# A minibinder for a Sphingomonas phasin domain-containing protein

The target is a largely helical phasin domain-containing protein from Sphingomonas, and the sequence used may be a single domain of it. The binder is an 80-residue minibinder with three helices. All structures and changes in binding described here are computed predictions, not measurements.

Target sequence: MTDDNTASTAGQGQFHDRITEPARRAGEAMKASGEKMVEGGSTIGVRMIDQAEQNAREAFNAMREAAGAKDISEVMKIQGDYLREQSNRSMAQAREIGELIMQFGRDAVAPMKGGAGE

Starting design: MRRRSSRRGKRLLEALRRFALENGDPRPTLVVLLAMALEELQDEFLEDVADIDPEDAEERIEEFEEEFEDFLAFFRRAAR

Folding the sequences together gives this model.
Amino acid sequence: MTDDNTASTAGQGQFHDRITEPARRAGEAMKASGEKMVEGGSTIGVRMIDQAEQNAREAFNAMREAAGAKDISEVMKIQGDYLREQSNRSMAQAREIGELIMQFGRDAVAPMKGGAGE
Amino acid sequence: MRRRSSRRGKRLLEALRRFALENGDPRPTLVVLLAMALEELQDEFLEDVADIDPEDAEERIEEFEEEFEDFLAFFRRAAR
Repeated sequence: MTDDNTASTAGQGQFHDRITEPARRAGEAMKASGEKMVEGGSTIGVRMIDQAEQNAREAFNAMREAAGAKDISEVMKIQGDYLREQSNRSMAQAREIGELIMQFGRDAVAPMKGGAGE
Repeated sequence: MRRRSSRRGKRLLEALRRFALENGDPRPTLVVLLAMALEELQDEFLEDVADIDPEDAEERIEEFEEEFEDFLAFFRRAAR
């Protein structure tokens, strides 16, 4: 009997399908368009991976706290605190990435244009 | 509310996505997809956490951590 229960597969194969398959699909898209990779994007990509790692650690910490909760009221409190912290972290992360994008855009254009360019 | 926090997450994801399209680097897209999948898995875990034996819940978290670390290690290797 293959399982029709979504909850029972979420911790086994569903995680693999939800994470690994999109990553494989995106990797295939990278390969298809990869002839013209942008050199400066490597630095931003590494920073985004670091941010993703930080975000995942905080999510797992919140999940562990929820696993120790005595009731649903405590779970909701833990989730609320996590979402607030994630919101603050996301704003800082977006600002950090935006600053890198502007830095690369400025550096890539400035030596080529020599001025405002119009 | 789930909608409220999702809105802020959506703005970050949209910025990363726009950057990836403009620069042709799909690595930010992978990070965005990973973040979305992590949020979905966390939501599903929290729905079940009250019904799951605490020891089983911890094992699920450890499995998630191992899969995620393997994914990040793969992605870091591709980024270099």

The starting design lies against the target with helices 2 and 3. Binder L38, Q42, F45, I61, F64 and F68 cover a mostly nonpolar stretch around target A56, F60 and M63. Binder P28, V31 and F75 meet target M48 and I49, while binder V49 reaches target A66, A67 and V75. Salt bridges join binder E40 to target R18, binder E58 and E65 to target R64, and binder R76 to target D50 and E53.

Every swap is in the binder, and each trial is built on and compared with the best design so far.

## The middle of helix 2 and positions off the contact face

Trial 1 makes E39→L and F71→D, where neither original residue has a lasting contact with the target. Predicted affinity decreases, and the variant cannot be placed reliably. The contacts do not explain this, though a charge in place of F71 may disturb the binder's own packing.

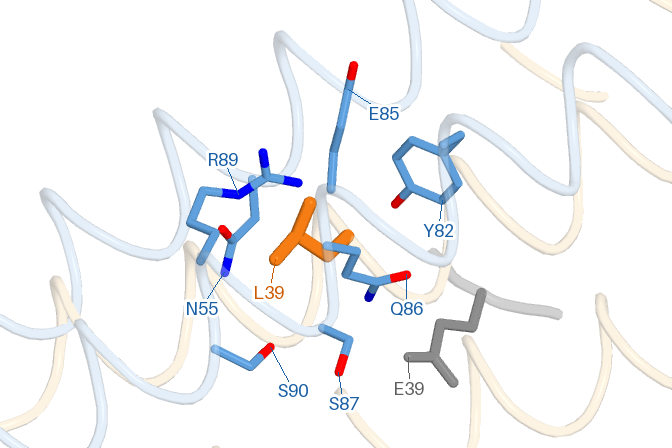
E39→L near target N55, Y82 and Q86, with the old side chain gray, the new one orange and target residues blue. Only one of the repeated predictions is pictured each time, with dashes for its possible hydrogen bonds; the text follows the consensus of the predictions, so the two can differ.

Trial 2 pairs F19→K with L38→D. F19, in helix 1, makes no consistent contact, while L38 rests on target A56, A59 and F60. The predicted effect is strongly negative, with no trustworthy model of the complex. Burying a carboxylate against that nonpolar patch is a likely cost, but losing F19 could also weaken the fold.

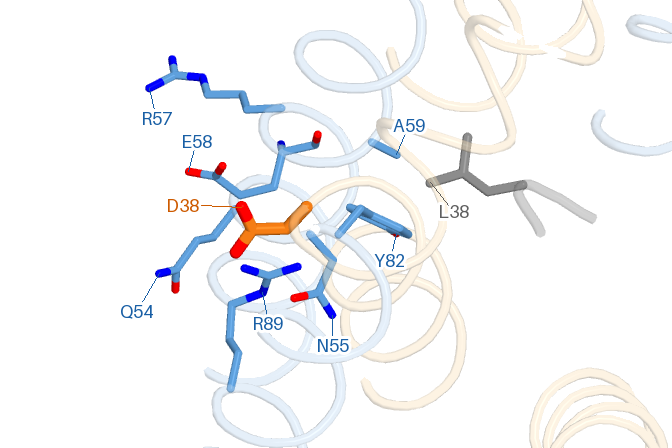
L38→D near target N55, A59 and Y82.

Trial 3 combines P28→E and E67→I. P28 touches target M48, and E67 has no regular partner. Predicted affinity is essentially unchanged. E28 lies against target M30, G45 and M48, and I67 stays clear. As the binder moves, its F64 leaves target M63 and its E69 nears the like-charged target E53, so gains and losses may cancel. The starting design is kept.

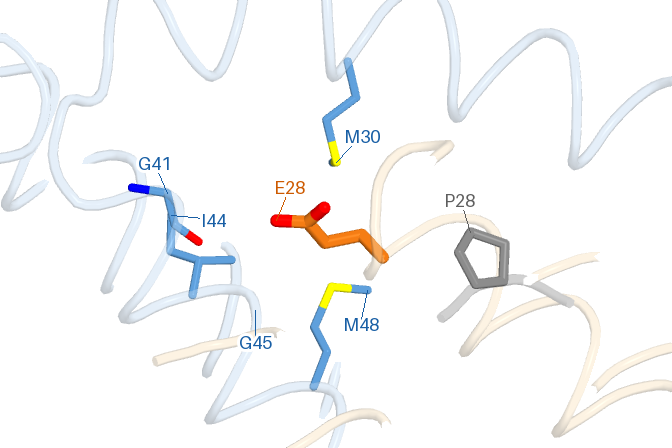
P28→E beside target M30, G45 and M48.

## The surface around target M63 and R64

Trial 4 is I61→A, at a helix 3 residue that sits against target M63 and R64. Predicted affinity decreases sharply, and the binding mode becomes uncertain. Alanine is probably too small to cover the methionine and the aliphatic stem of the arginine.

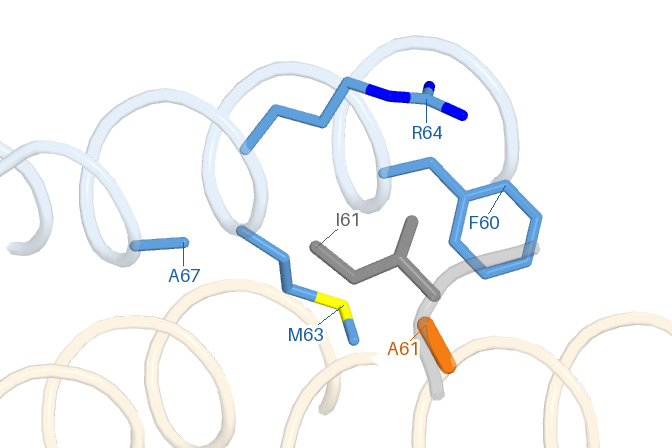
I61→A facing target F60, M63 and R64.

In trial 5, Q42→D changes a helix 2 residue in contact with target M63 and Y82. The predicted effect is large and negative, and no dependable placement emerges. Aspartate is shorter than glutamine and charged, which likely suits these largely nonpolar neighbours poorly.

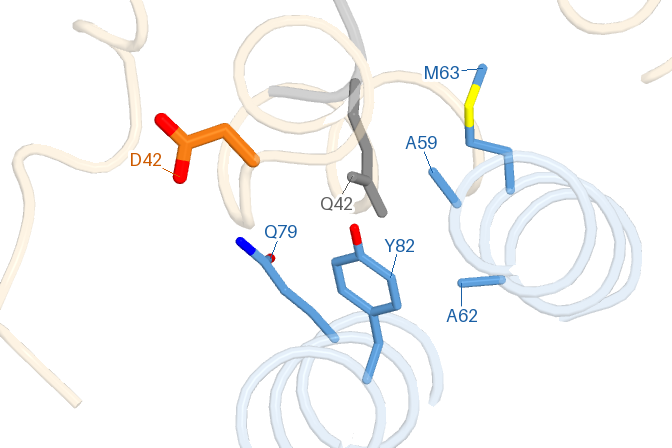
Q42→D among target A59, M63 and Y82.

Trial 6 brings V49→A and E65→Y. V49 nestles against target A66, A67 and V75, while E65 lies along target F60 and forms a salt bridge with target R64. Predicted affinity decreases greatly, leaving the arrangement of the complex in doubt. Either the smaller side chain at 49 or the missing charge at 65 could be responsible.

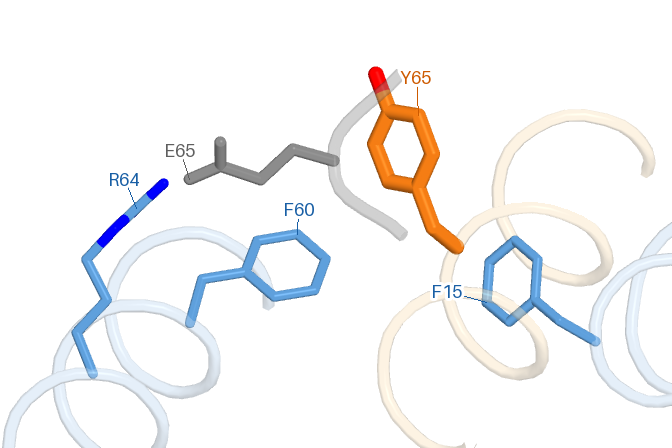
E65→Y near target F15, F60 and R64.

## The first half of helix 2

Trial 7 makes R27→L and A35→E. R27 only grazes target G41 and S42, and A35 has no stable contact. Predicted affinity increases substantially. In the repositioned binder, L27 settles against target G45 and I49, and E35 touches target A52 and hydrogen-bonds to target N55. Binder E40 also lies closer along target R18. Leucine plausibly suits the nonpolar surface exposed by a glycine, and glutamate reaches a polar partner that alanine cannot. Their shares cannot be separated, and both are carried forward in the new best design so far.

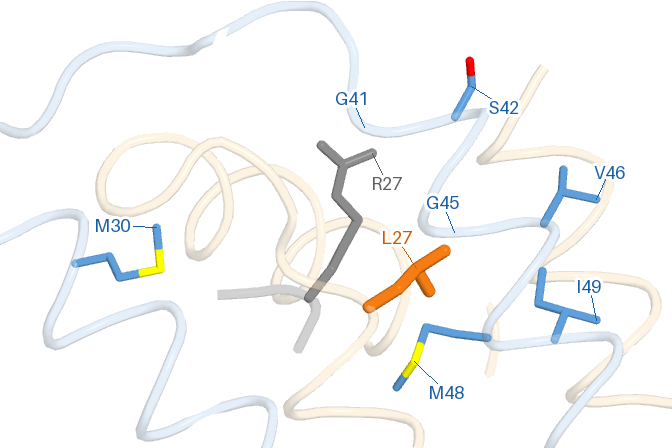
R27→L beside target G41, S42, G45 and I49.

## Helix 3 at target F60, the loop and helix 2

Trial 8 joins I61→A with E62→D. I61 now contacts target F60, M63 and R64, while E62 just brushes that arginine. The predicted effect is very negative, and the model cannot settle on a complex. Given trial 4, losing the isoleucine is probably explanation enough.

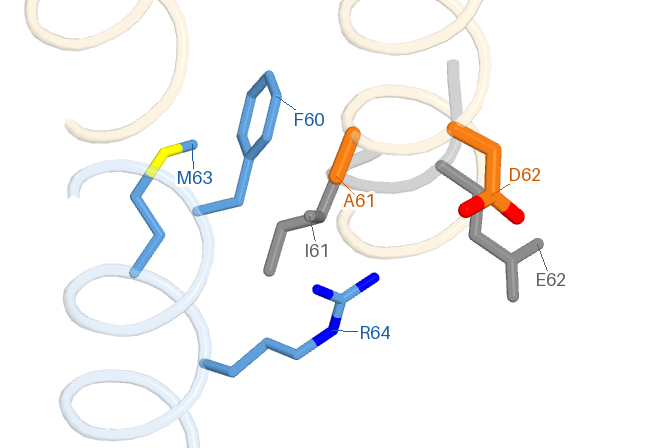
I61→A and E62→D near target F60, M63 and R64.

Trial 9, E65→V, replaces the glutamate that rests on target F60 and pairs with target R64. Predicted affinity decreases. Valine still touches F60 but cannot form the salt bridge, and the binder shifts so that its A37 and E40 lose packing against target I19 and R18. Nonpolar contact alone seems insufficient here, which also fits the tyrosine in trial 6.

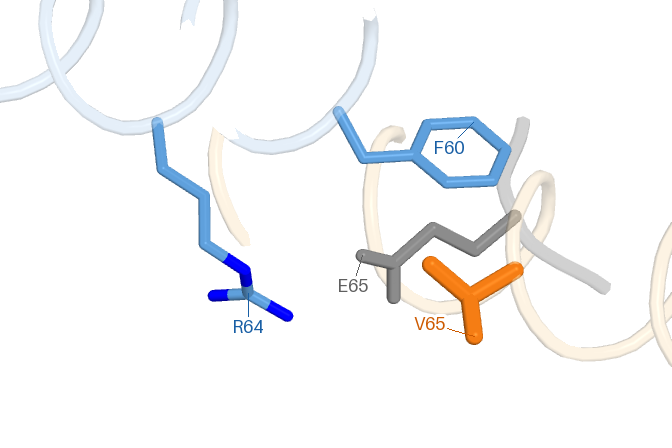
E65→V next to target F60 and R64.

Trial 10 has G24→P and L41→V. G24, in the loop before helix 2, has no regular contact, and L41 leans on target F15. The predicted effect is negative. Neither new residue engages the target, and binder A37, E40 and E44 lose interactions with target I19 or R18. Valine may be too short to reach F15, or proline may strain the loop.

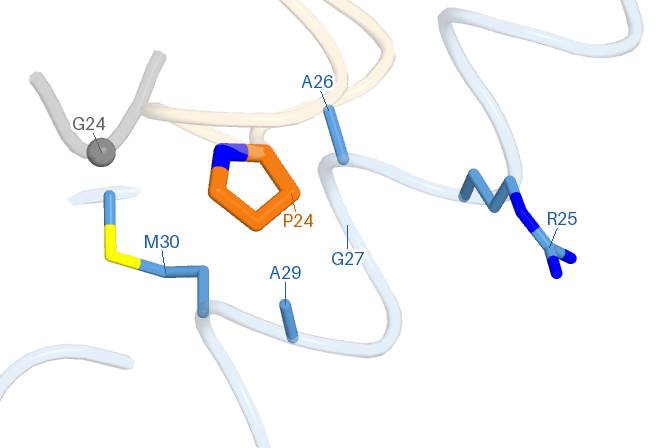
G24→P near target R25, A26 and M30.

Trial 11 is F64→L, where the phenylalanine contacts target G11, F60 and M63. Predicted affinity increases. L64 touches target F15 and F60, and with a shift of the binder, its L38 gains target F15 and its L41 gains target Q14 and R18. A hydrogen bond from binder E39 to target Q86 is lost. A less bulky, more flexible side chain probably lets F15 fit more closely against the binder. L64 becomes part of the best design so far.

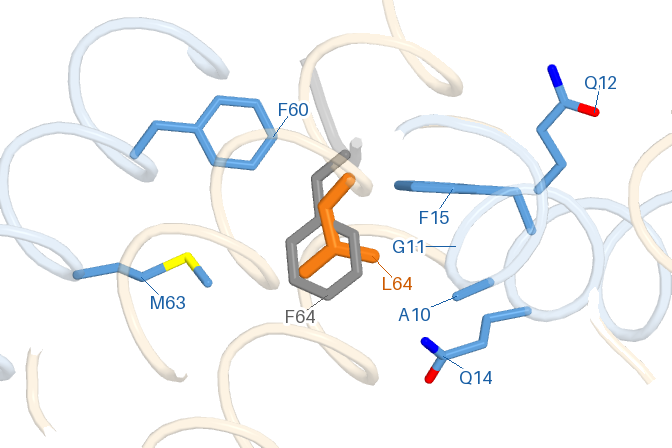
F64→L among target G11, F15, F60 and M63.

## The rest of helix 3, helix 1 and the central face

In trial 12, L72→F alters a residue that touches target E53. Predicted affinity holds about level, and the swap is not kept. The ring spreads over target A52, E53 and A56, and binder L38 picks up target A59. However, binder P26, P28 and L34 part from target M30, G45 and F15 respectively, so the extra bulk appears to trade one set of contacts for another.

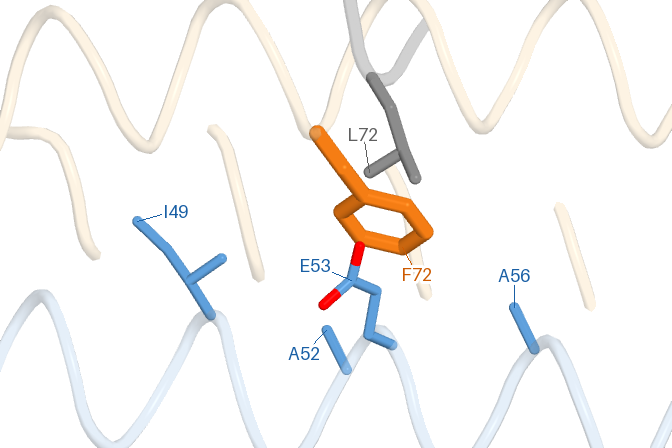
L72→F beside target A52, E53 and A56.

Trial 13 makes R2→A and S6→R in helix 1, where neither residue engages the target. The predicted effect is neutral, and neither swap is retained. The binder moves, but the new residues also make no contact, presumably because this end lies away from the interface.

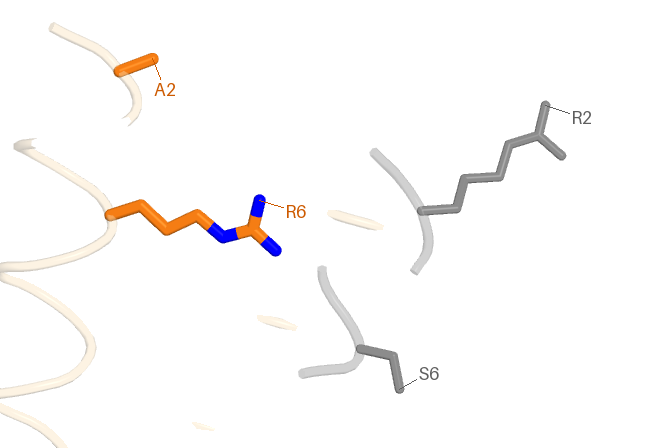
R2→A and S6→R, with no target residue close enough to draw.

Trial 14 couples S5→R with L64→M. S5 is off the interface, and L64 contacts target F15 and F60. Predicted affinity scarcely changes, so the best design so far stands. R5 finds no partner and M64 keeps leucine's neighbours, though binder A79 loses its backbone hydrogen bond to target S42. Methionine seems to serve like leucine, as another flexible, nonaromatic filler.

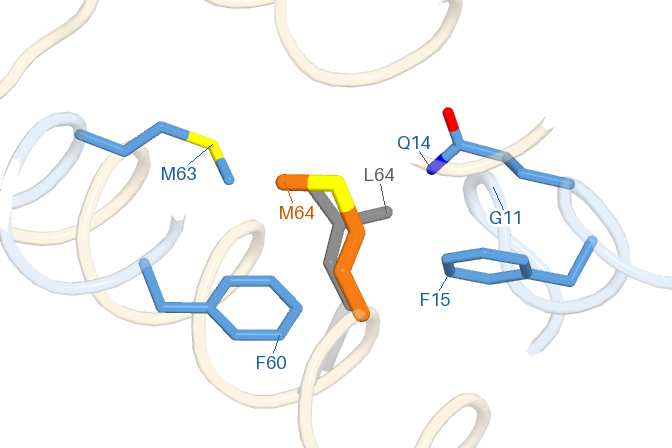
L64→M among target F15, F60 and M63.

Trial 15 is L38→K, at a leucine now set against target F15, A56 and F60. Predicted affinity decreases steeply. Lysine touches target A56 and A59 but neither aromatic ring, and binder L34 and A37 also lose target F15. Together with the aspartate in trial 2, this suggests that the site tolerates neither sign of charge.

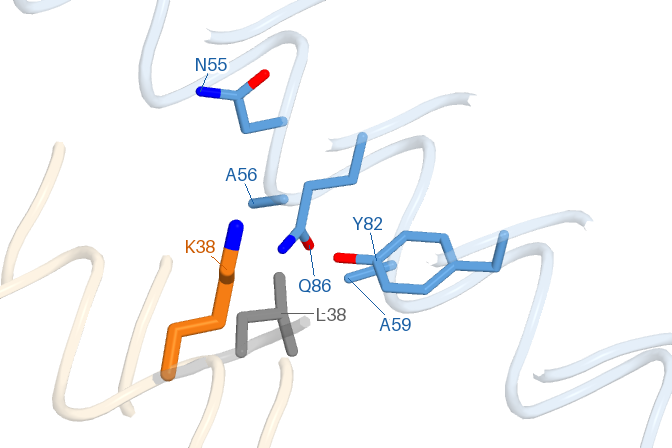
L38→K near target N55, A56 and A59.

Trial 16, V49→L, enlarges the residue touching target A66, A67 and V75. The predicted effect is negligible, and valine stays. Leucine keeps the alanines but loses V75, while binder E58 loses its packing against target R64. This patch seems to accept a longer side chain without rewarding it.

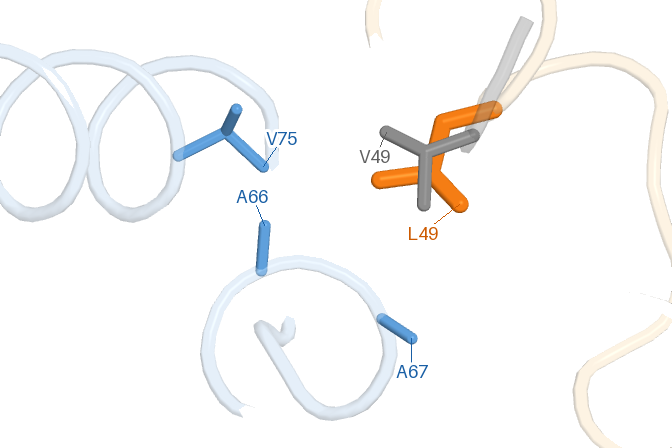
V49→L facing target A66, A67 and V75.

Trial 17 makes E62→D and L72→F, at residues that skim target R64 and touch target E53, respectively. Predicted affinity decreases. D62 forms a salt bridge with R64 and F72 spreads as before, but binder P26, P28 and L38 lose target M30, G45 and F15. Since L72→F alone is neutral, the cost likely comes from D62 or from the combination, despite the new ion pair.

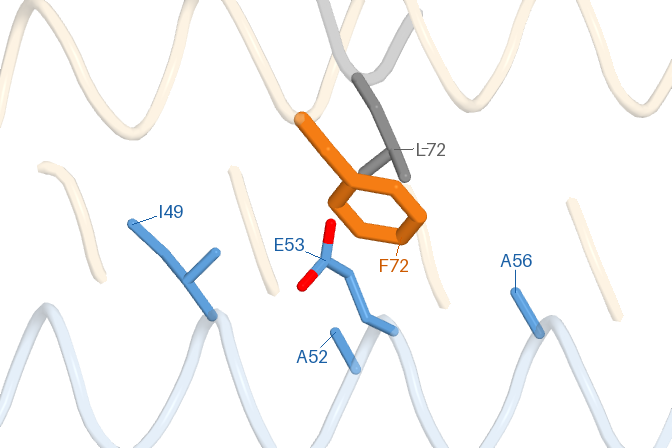
L72→F near target I49, A52, E53 and A56.

## The side facing target F15 and R18

Trial 18 introduces A37→P and E40→D. A37 fits against target F15, R18 and I19, and E40 lies along R18 in a salt bridge. The predicted effect is heavily negative. Neither replacement holds a contact, and binder P26 and P28 lose their partners, although binder Q42 gains a hydrogen bond to target Q79. Proline probably distorts helix 2, and aspartate may be too short to reach R18.

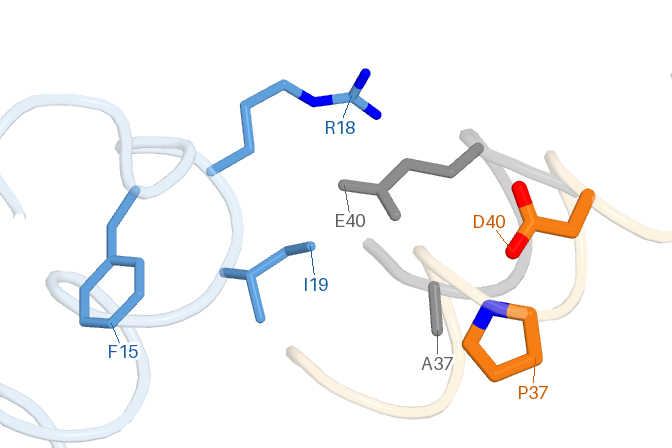
A37→P and E40→D near target F15, R18 and I19.

Trial 19 makes E44→P and E67→K. E44 pairs with target R18, while E67 now touches target F15 and hydrogen-bonds to the backbone of target F15 and H16. Predicted affinity decreases by a wide margin. Both positions disengage, and binder L34 and L38 lose target F15. Proline may break the helix, and lysine cannot accept hydrogen bonds as glutamate does, so either could be the cause.

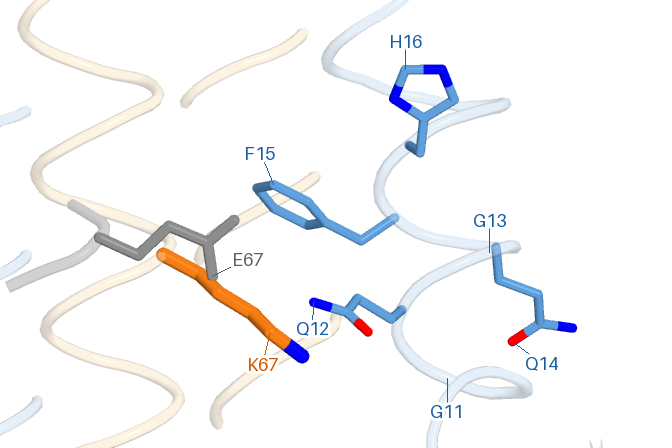
E67→K near target Q14, F15 and H16.

## The resulting interface

The best design overall comes from trial 11 and carries R27→L, A35→E and F64→L. Its predicted affinity is far above that of the start, and its interface is modelled with confidence.

Final design: MRRRSSRRGKRLLEALRRFALENGDPLPTLVVLLEMALEELQDEFLEDVADIDPEDAEERIEELEEEFEDFLAFFRRAAR

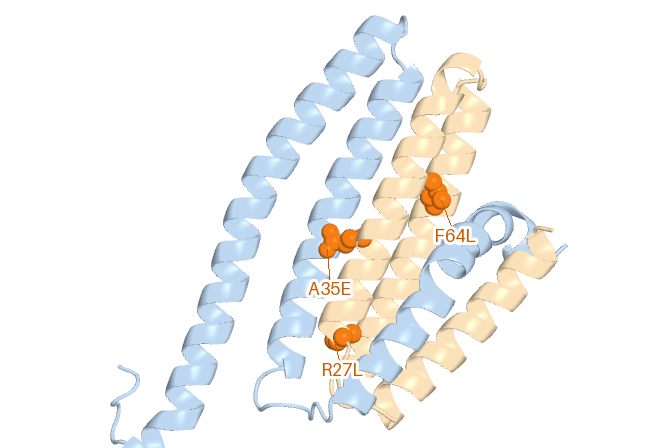
The whole final complex, with the target pale blue, the binder pale orange and the side chains that differ from the start as orange spheres.

The predictions favor a nonpolar centre over target F15, F60 and M63. That means leucine at binder 38, the bulk of isoleucine at 61, and leucine or methionine rather than phenylalanine at 64. Glutamine at 42 fares much better than aspartate, and valine or leucine serves at 49. Binder L27, against target G45 and I49, and binder E35, bonded to target N55, are favored as a pair.

Around this centre, the predictions favor keeping binder E65 opposite target R64. Less directly, they support binder A37 and L41 against target F15, binder E40 and E44 toward target R18, and binder E67 at the backbone of target F15 and H16. They argue against charge at binder 38 or 42, a small side chain at 61 and, from paired swaps only, proline in the middle of helix 2. Changes near the binder's N-terminus and extra bulk at 49 or 72 bring no predicted gain.